# Antibody Fv variants against a DUF2513 domain-containing protein

The target was a DUF2513 domain-containing protein, with the sequence: MKLNPDCLRDVLLVVETNASTSQWVEAKTLLADPRMSSYSYDEIAYHVRQANWAGLLAEVKWFMGAGFLIKDLTPSGHQFLADIREDTNWNKVKSVLKKVGSFSISAITQAAAGVVQADIQKHLGL

The starting Fv, numbered sequentially along each chain, was: VH: QVQLVQSGAEVKKPGSSVKVSCKASGGTYSLPVFSWVRQAPGQGLEYLGWINEDLGVTKYNEKFKGRVTITADKSTSTAYMELSSLRSEDTAVYYCARYTLSPRNPDIFEFYWGQGTMVTVSS VL: DVVMTQSPLSLPVTLGQPASISCRSSQSVVNRNGDTELYWFQQRPGQSPRRLIYKVSNRFSGVPDRFSGSGSGTDFTLKISRVEAEDVGVYYCMQGVQEPPTFGQGTKLEIK

Backbone model:
Amino acid sequence: MKLNPDCLRDVLLVVETNASTSQWVEAKTLLADPRMSSYSYDEIAYHVRQANWAGLLAEVKWFMGAGFLIKDLTPSGHQFLADIREDTNWNKVKSVLKKVGSFSISAITQAAAGVVQADIQKHLGL
Amino acid sequence: QVQLVQSGAEVKKPGSSVKVSCKASGGTYSLPVFSWVRQAPGQGLEYLGWINEDLGVTKYNEKFKGRVTITADKSTSTAYMELSSLRSEDTAVYYCARYTLSPRNPDIFEFYWGQGTMVTVSS
Amino acid sequence: DVVMTQSPLSLPVTLGQPASISCRSSQSVVNRNGDTELYWFQQRPGQSPRRLIYKVSNRFSGVPDRFSGSGSGTDFTLKISRVEAEDVGVYYCMQGVQEPPTFGQGTKLEIK
Repeated sequence: MKLNPDCLRDVLLVVETNASTSQWVEAKTLLADPRMSSYSYDEIAYHVRQANWAGLLAEVKWFMGAGFLIKDLTPSGHQFLADIREDTNWNKVKSVLKKVGSFSISAITQAAAGVVQADIQKHLGL
Repeated sequence: QVQLVQSGAEVKKPGSSVKVSCKASGGTYSLPVFSWVRQAPGQGLEYLGWINEDLGVTKYNEKFKGRVTITADKSTSTAYMELSSLRSEDTAVYYCARYTLSPRNPDIFEFYWGQGTMVTVSS
Repeated sequence: DVVMTQSPLSLPVTLGQPASISCRSSQSVVNRNGDTELYWFQQRPGQSPRRLIYKVSNRFSGVPDRFSGSGSGTDFTLKISRVEAEDVGVYYCMQGVQEPPTFGQGTKLEIK
């Protein structure tokens, strides 16, 4: 399945909203969120696995019967989400990825950090 | 505690269909999966398929090649297994099983079996 | 399909003595979480299967502590430290990693 950067961001947003110290985020919580309405279960599960392997999710437990539980975002997951939460920055990141020709999670996170760094430099007149 | 109650025994002719029900009551239901397993007389256990009623996802053992249909009714916590084009070798006890886990402690599993439903396929 | 092979298939035991049942998988039963999805069930004569052990060595609630599971890789063992009359029945291992889930042939435990 091809990586969908918008699905990746939406997974992280829903996990941020729903994760707590007392409960793991359930697969049905993702599936029921309005932001996820255009994604199939298979697409959501794919991006959860990719985010977990990339170190953006703290812990994901997978179960026979097509279910999973997500513990929380990692510090890297929080940082990435902070960088791309706003559509303005997100659109810049996607534009950079098109120019570079790479849509890997590593490329997305590097581009996100780069866009934010450039914005900071502009703000400080550097 | 989860209890699984299945529908009663059935006698069927070859070529017909059977639909077995399994009603769950009690317990906490996170990741609720109904599984179906059969046991022919004097034989071991054979997996048919499952349904996750929260996610609307089903999976079938390919051995049955579209003869099995598993559905659920969320409002009654009941799963159904329908086996079509029955043959004499389909004579077995059909079990439902259910596992769930808590989003508060995903290291604890609940796993329960129904009492079984005897299906006899004879001329 | 993952083939699950149990031995022995018939196990006569003297009351109060230990019993040991072996289960071997044809390939790894470790899932992507790093969990080993190996389960044990007990089926008493005329009854449905009953849960015993999950993930190699963890007893389900209500299972007596005379039952224990162990193993790694592809080789697993169910042990009963002191066999009681109520332990008569057939014991199955199951893998839960690859669809379809598959069961061992069963080990029939009998009292001598």

All structures and changes in binding described here were computed, and none was measured.

## 1. Heavy position 99

In silico, methionine in place of heavy Tyr99 left affinity essentially unaltered. This CDR-H3 tyrosine had rested against target Met64 and hydrogen-bonded to the loop backbone at Met64 and Gly65. Methionine found no lasting contact, which suggested that those bonds contributed little net benefit. The starting design remained the current lead.

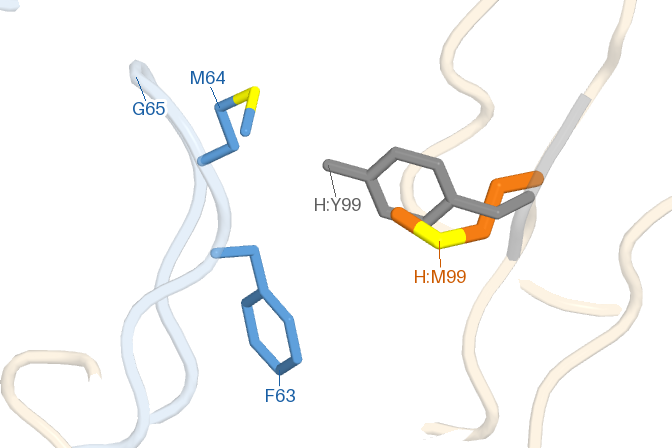
Methionine (orange) in place of heavy Tyr99 (gray), with target Phe63, Met64 and Gly65 (blue). In every panel, a dashed line is a polar contact in that particular model; some don't hold up in repeat predictions, and the text doesn't count them.

## 2. Heavy position 101

Valine in place of heavy Leu101 gave a better predicted binder. From CDR-H3, leucine had reached two target strand residues, Phe63 and Leu69, whereas valine touched only Phe63. The lost contact did not explain the gain, although a short, β-branched side chain may have fitted with less strain. This variant became the current lead.

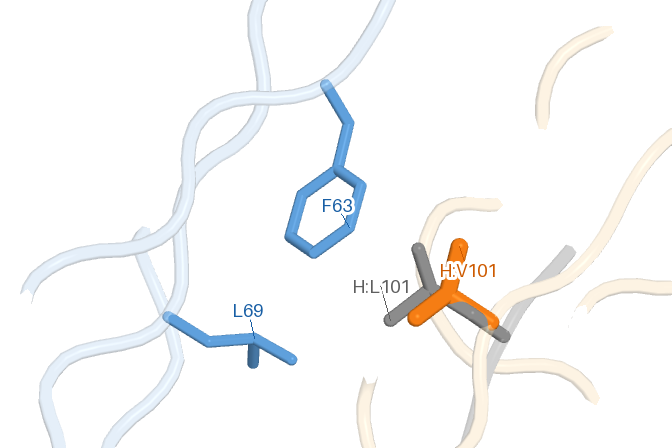
Valine in place of heavy Leu101, with target Phe63 and Leu69.

## 3. Heavy position 99 and light position 33

Relative to the current lead, phenylalanine in place of heavy Tyr99 with aspartate in place of light Asn33 did not alter the modelled association. Lacking the hydroxyl, phenylalanine gave up the backbone hydrogen bonds and lay against target Phe63. In CDR-L1, aspartate preserved the packing and backbone bond to target Trp62 but lost touch with Lys61. Neither edit was kept.

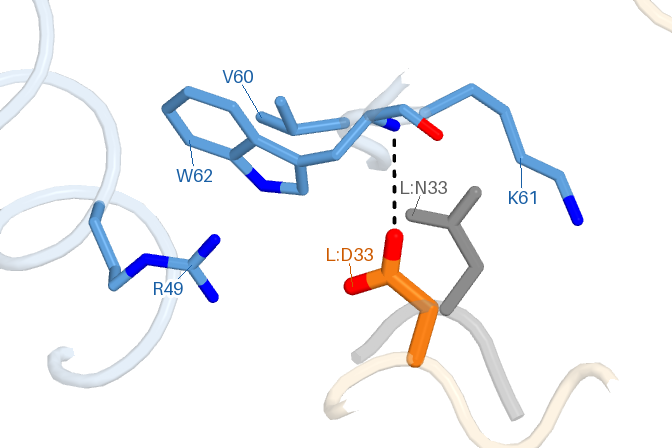
Aspartate in place of light Asn33, with target Arg49, Val60, Lys61 and Trp62.

## 4. Heavy position 102 and light position 32

With aspartate in place of heavy Ser102 and glycine in place of light Arg32, computed binding came out about equal to that of the current lead. Both serine and aspartate in CDR-H3 only grazed target Leu69. Glycine removed a positive CDR-L1 charge from beside target Arg49 but also surrendered packing against Trp62, so the two effects may have cancelled. The lead was unchanged.

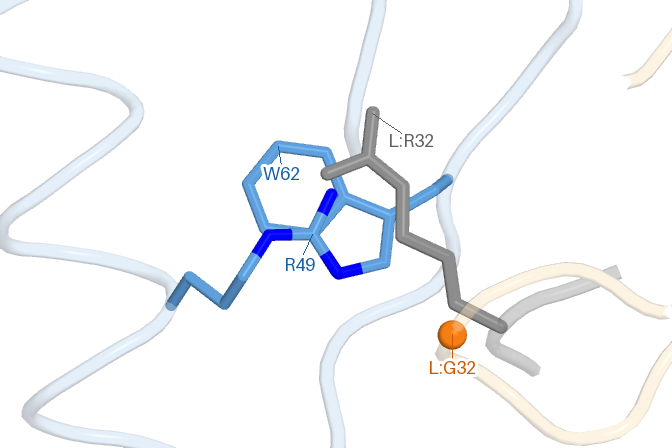
Glycine in place of light Arg32, with target Arg49 and Trp62.

## 5. Heavy position 104 and light position 33

When tyrosine was put in place of heavy Arg104 and aspartate in place of light Asn33, binding was expected to be comparable. The CDR-H3 arginine had merely brushed target Ser22 and Trp24, while tyrosine settled against Gln23. Aspartate again lost target Lys61, but here formed a salt bridge with Arg49 and hydrogen bonds to Trp53 and Trp62. The cost of stripping water from a carboxylate may have offset these bonds. Both edits were set aside.

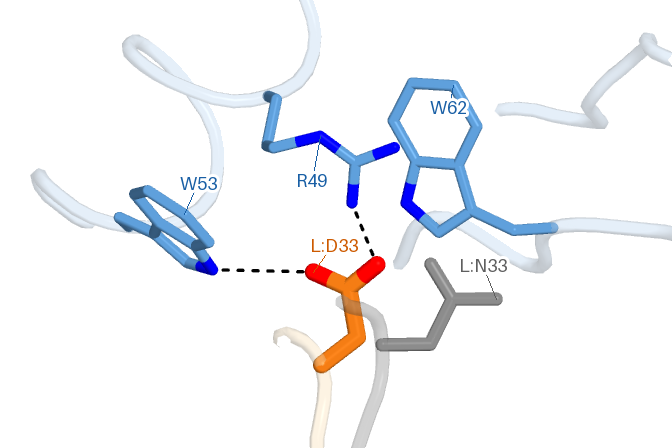
Aspartate in place of light Asn33, with the old binder superposed on the new pose and target Arg49, Trp53 and Trp62 shown.

## 6. Heavy position 99

In silico, phenylalanine in place of heavy Tyr99, now alone, made no appreciable difference to affinity. The ring again exchanged its contacts with target Met64 and Gly65 for Phe63, which heavy Pro106 ceased to touch. The tyrosine hydroxyl thus appeared dispensable, but removing it offered no advantage, and Tyr99 stayed.

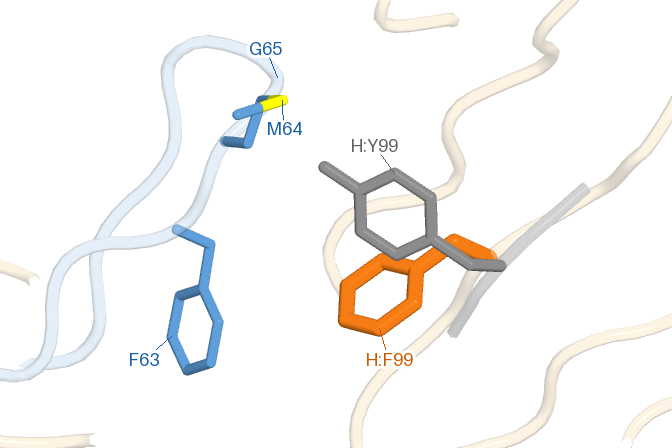
Phenylalanine in place of heavy Tyr99, with target Phe63, Met64 and Gly65.

## 7. Heavy position 31

Tyrosine in place of heavy Leu31 brought no change in predicted binding. The CDR-H1 leucine had lain against target Phe63 and Gly67. Tyrosine extended this patch along the strand to Phe68 and Leu69 and hydrogen-bonded to the Phe68 backbone. Meanwhile, the light chain lost contacts with target Lys61 and Trp62, possibly balancing the local gain. The edit was not retained.

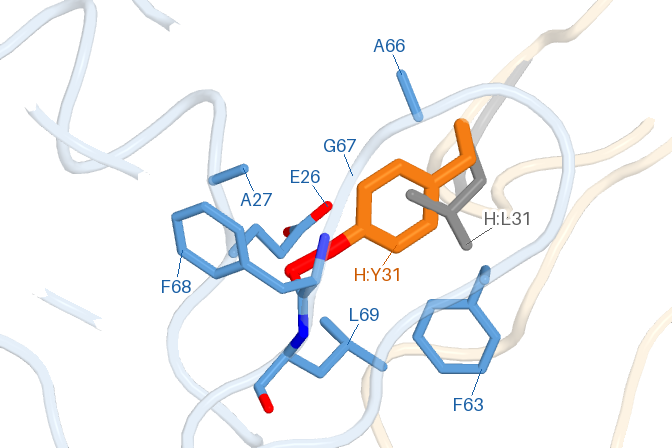
Tyrosine in place of heavy Leu31, with target residues including Phe63, Gly67, Phe68 and Leu69.

## 8. Heavy position 99

Relative to the current lead, asparagine in place of heavy Tyr99 left the computed association much the same. Like methionine, this small amide gave up the contacts with target Met64 and Gly65 and made no persistent ones of its own. Aromatic, aliphatic and polar replacements had all been tolerated, implying a permissive position. The lead kept its tyrosine.

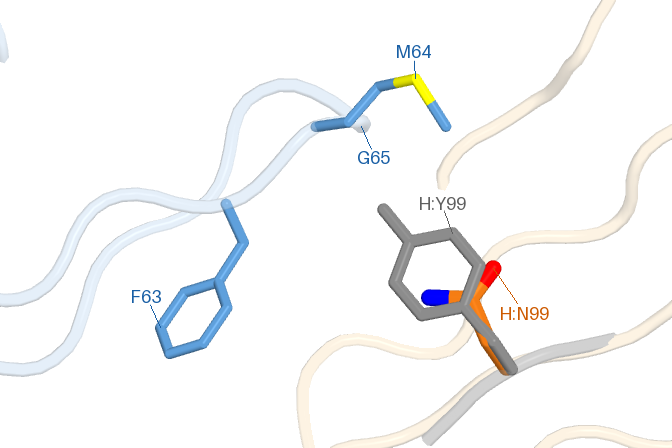
Asparagine in place of heavy Tyr99, with target Phe63, Met64 and Gly65.

## 9. Heavy position 50

With glutamine in place of heavy Trp50, predicted binding came out level with the current lead. The CDR-H2 tryptophan had covered target Gly65 and Ala66, whereas glutamine reached only Gly65, and nearby heavy Asn52 lost its backbone bond to that glycine. The contacts did not explain why these losses were tolerated. Tryptophan was retained.

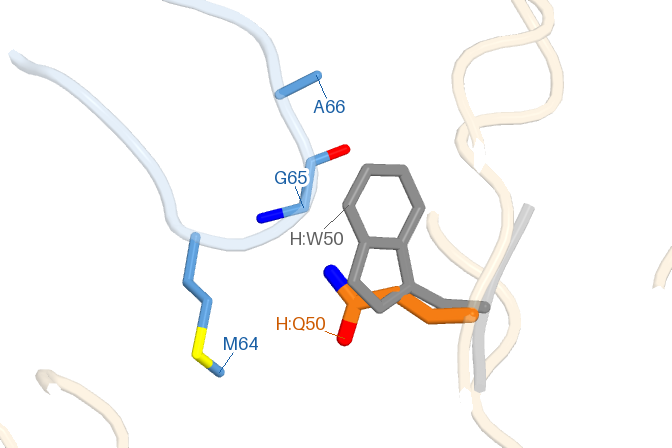
Glutamine in place of heavy Trp50, with target Met64, Gly65 and Ala66.

## 10. Heavy positions 31 and 103

When phenylalanine was put in place of heavy Leu31 and serine in place of heavy Pro103, binding was expected to be similar. Phenylalanine added target Leu69 to leucine's contacts with Phe63 and Gly67. In CDR-H3, serine hydrogen-bonded to target loop residues Gln23 and Glu26, against which proline had only packed, and preserved the main-chain bond to Trp24. The new bonds may simply have replaced bonds to water. Neither edit was carried forward.

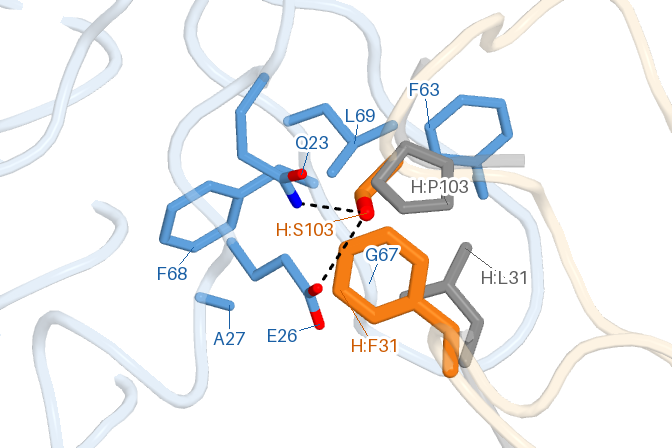
Phenylalanine in place of heavy Leu31 and serine in place of heavy Pro103, with target residues including Gln23, Glu26, Phe63, Gly67 and Leu69.

## 11. Heavy position 106

In silico, tryptophan in place of heavy Pro106 did not shift affinity. The CDR-H3 proline had sat against target Trp24, Lys61 and Phe63, and the indole traded Phe63 for Leu69. Heavy Pro103 lost both its main-chain bond to target Trp24 and its contact with Glu26, suggesting that the loop had adjusted to the bulk without net benefit. Proline stayed.

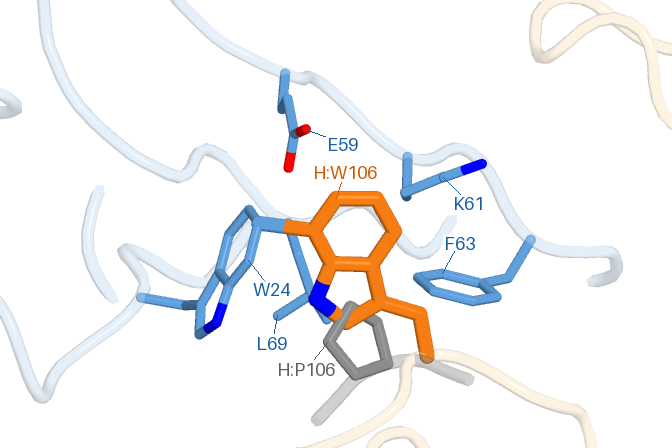
Tryptophan in place of heavy Pro106, with target Trp24, Glu59, Lys61, Phe63 and Leu69.

## 12. Light position 101

Tyrosine in place of light Pro101 yielded a better predicted binder. The CDR-L3 proline had scarcely reached target Met64, whereas tyrosine packed against it and hydrogen-bonded to the Gly65 backbone. Heavy Phe111 also met target Met64, and heavy Leu55 met Ala66. Because those two contacts had arisen in neutral variants as well, the gain more plausibly came from the tyrosine itself, which offered a ring to the methionine and a polar group to the backbone. This variant became the current lead.

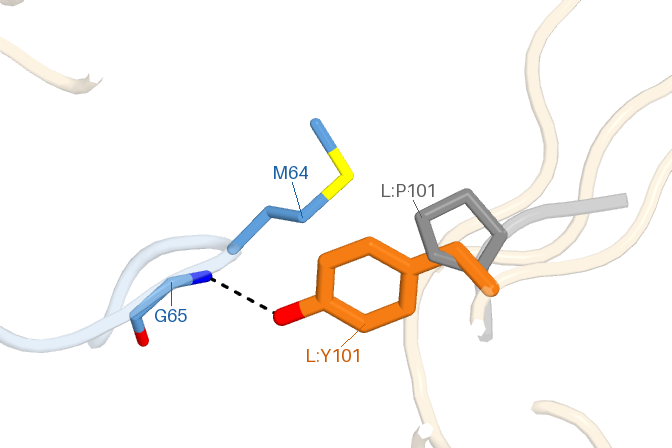
Tyrosine in place of light Pro101, with target Met64 and Gly65.

## 13. Heavy position 101

Relative to the current lead, methionine in place of heavy Val101 weakened the modelled association. Valine had touched only target Phe63, while methionine also spread onto Lys61 and Leu69. Leucine and methionine had therefore both reached further than valine and fared worse, perhaps because longer, more flexible side chains crowded this site or cost more to immobilise. Valine was kept.

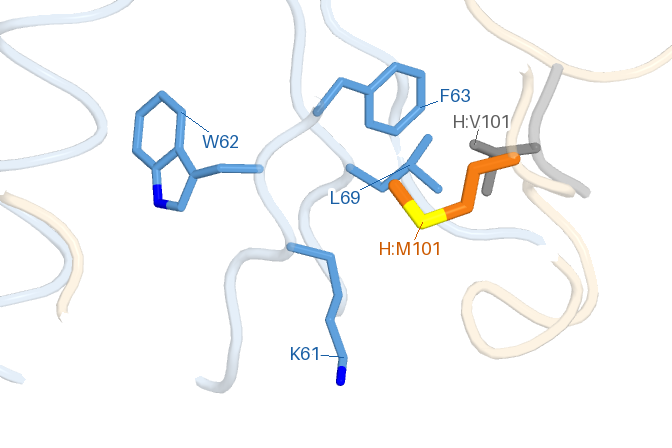
Methionine in place of heavy Val101, with target Lys61, Trp62, Phe63 and Leu69.

## 14. Heavy position 106

With valine in place of heavy Pro106, computed binding came out about the same. In the current lead, proline contacted target Trp24, Lys61, Phe63 and Leu69. Valine held only Trp24 and Leu69, so the other contacts seemed to matter little from this position. The edit was not adopted.

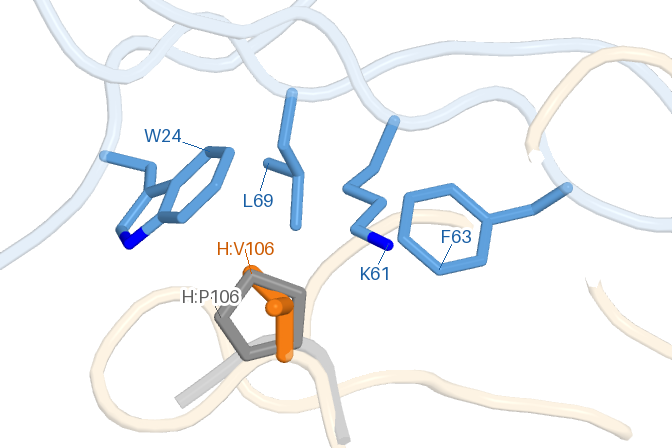
Valine in place of heavy Pro106, with target Trp24, Lys61, Phe63 and Leu69.

## 15. Heavy position 31

When methionine was put in place of heavy Leu31, binding was expected to be comparable. Methionine stayed on target Phe63 and exchanged Gly67 for Leu69, while heavy Asn52 lost a backbone bond to target Ala66. As with tyrosine and phenylalanine, a sizeable nonpolar surface against Phe63 appeared sufficient. Leucine remained in the lead.

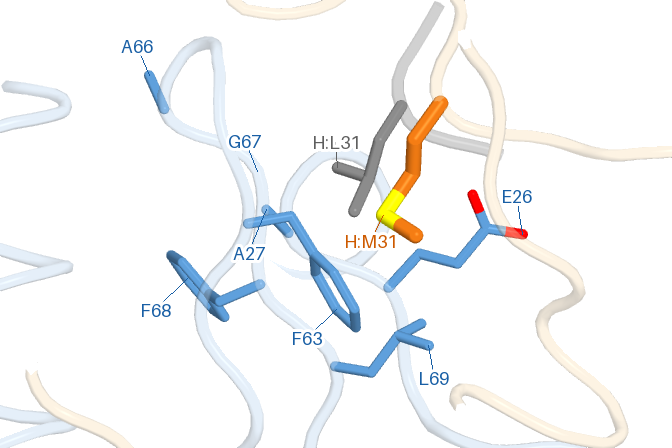
Methionine in place of heavy Leu31, with target residues including Phe63, Ala66, Gly67 and Leu69.

## 16. Heavy position 106 and light position 101

In silico, glutamine in place of heavy Pro106 together with tryptophan in place of light Tyr101 left affinity roughly unchanged. Glutamine, like valine, retained only target Trp24 and Leu69. Tryptophan covered target Met64 and Gly65 without tyrosine's hydrogen bond. Its broader ring may have compensated, although the paired edits prevented a firm attribution. Neither was kept.

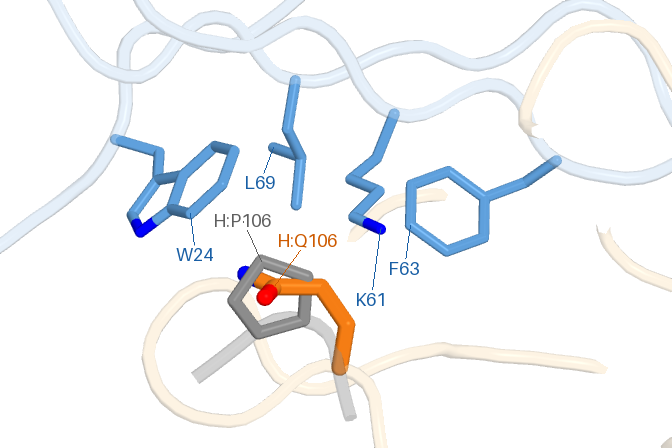
Glutamine in place of heavy Pro106, with target Trp24, Lys61, Phe63 and Leu69.

## 17. Heavy position 57 and light position 32

Leucine in place of heavy Val57 with glutamate in place of light Arg32 produced a better predicted binder. In CDR-H2, leucine kept valine's contact with target Tyr41 but not with Ala66. Arginine had placed a like charge beside target Arg49, on a helix, whereas glutamate formed a salt bridge with it and both packed against and hydrogen-bonded to Trp62. Light Asn31 also gained a bond to the target Trp62 backbone. Turning repulsion into attraction was a plausible explanation, but no variant isolated either edit. Both were carried forward.

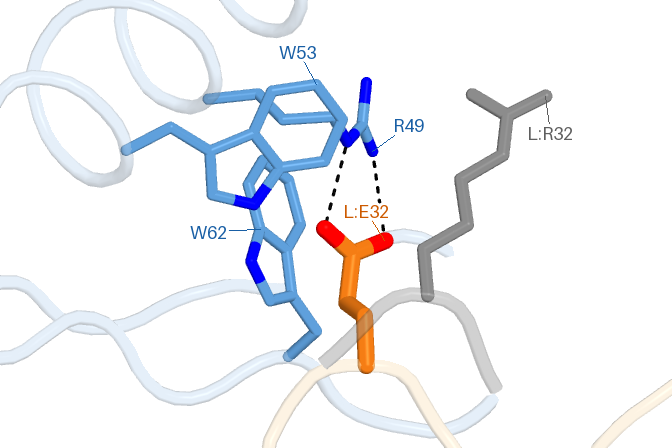
Glutamate in place of light Arg32, with target Arg49, Trp53 and Trp62.

## The final design and the target's preferences

Variant 17 ranked best overall, combining heavy Leu57 and Val101 with light Glu32 and Tyr101. It was predicted to bind far better than the starting Fv, and its interface was modelled with confidence.

Its sequence was: VH: QVQLVQSGAEVKKPGSSVKVSCKASGGTYSLPVFSWVRQAPGQGLEYLGWINEDLGLTKYNEKFKGRVTITADKSTSTAYMELSSLRSEDTAVYYCARYTVSPRNPDIFEFYWGQGTMVTVSS VL: DVVMTQSPLSLPVTLGQPASISCRSSQSVVNENGDTELYWFQQRPGQSPRRLIYKVSNRFSGVPDRFSGSGSGTDFTLKISRVEAEDVGVYYCMQGVQEPYTFGQGTKLEIK

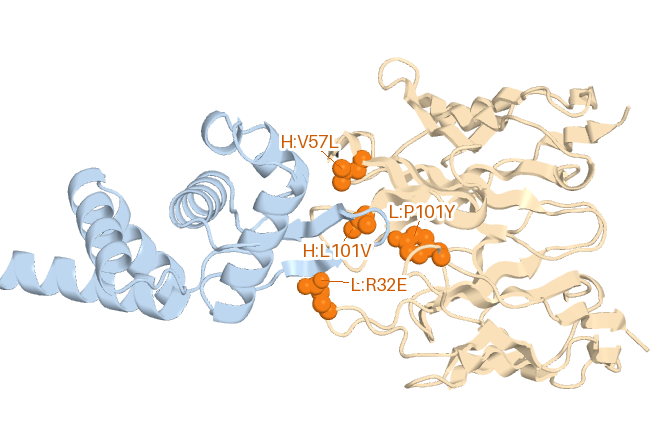
The final complex, with the target in pale blue, the binder in pale orange and the side chains that differ from the start as orange spheres.

The modelled interface centred on the target's strand, loop and strand from Lys61 to Leu69. Heavy Leu31, Val101 and Pro106 gathered around target Phe63, while heavy Tyr99 and Phe111 and light Tyr39, Met94 and Tyr101 surrounded Met64. Light residues 31 to 33 held target Trp62, and heavy Leu55 and Leu57 lay against Tyr41. Heavy Asp54, light Glu32 and light Asp35 formed salt bridges with target Lys28, Arg49 and Lys61, respectively.

The predictions favoured a compact hydrophobic side chain at heavy 101 and a large aromatic at light 101, where tyrosine reached both target Met64 and the Gly65 backbone. They also favoured an acid at light 32 facing target Arg49, at least alongside leucine at heavy 57. Heavy positions 31, 99 and 106 tolerated every replacement tried and rewarded none. The predictions argued against long side chains at heavy 101, against proline at light 101 and, more tentatively, against a positive charge at light 32. They gave no support to adding bulk or hydrogen bonds merely to multiply contacts.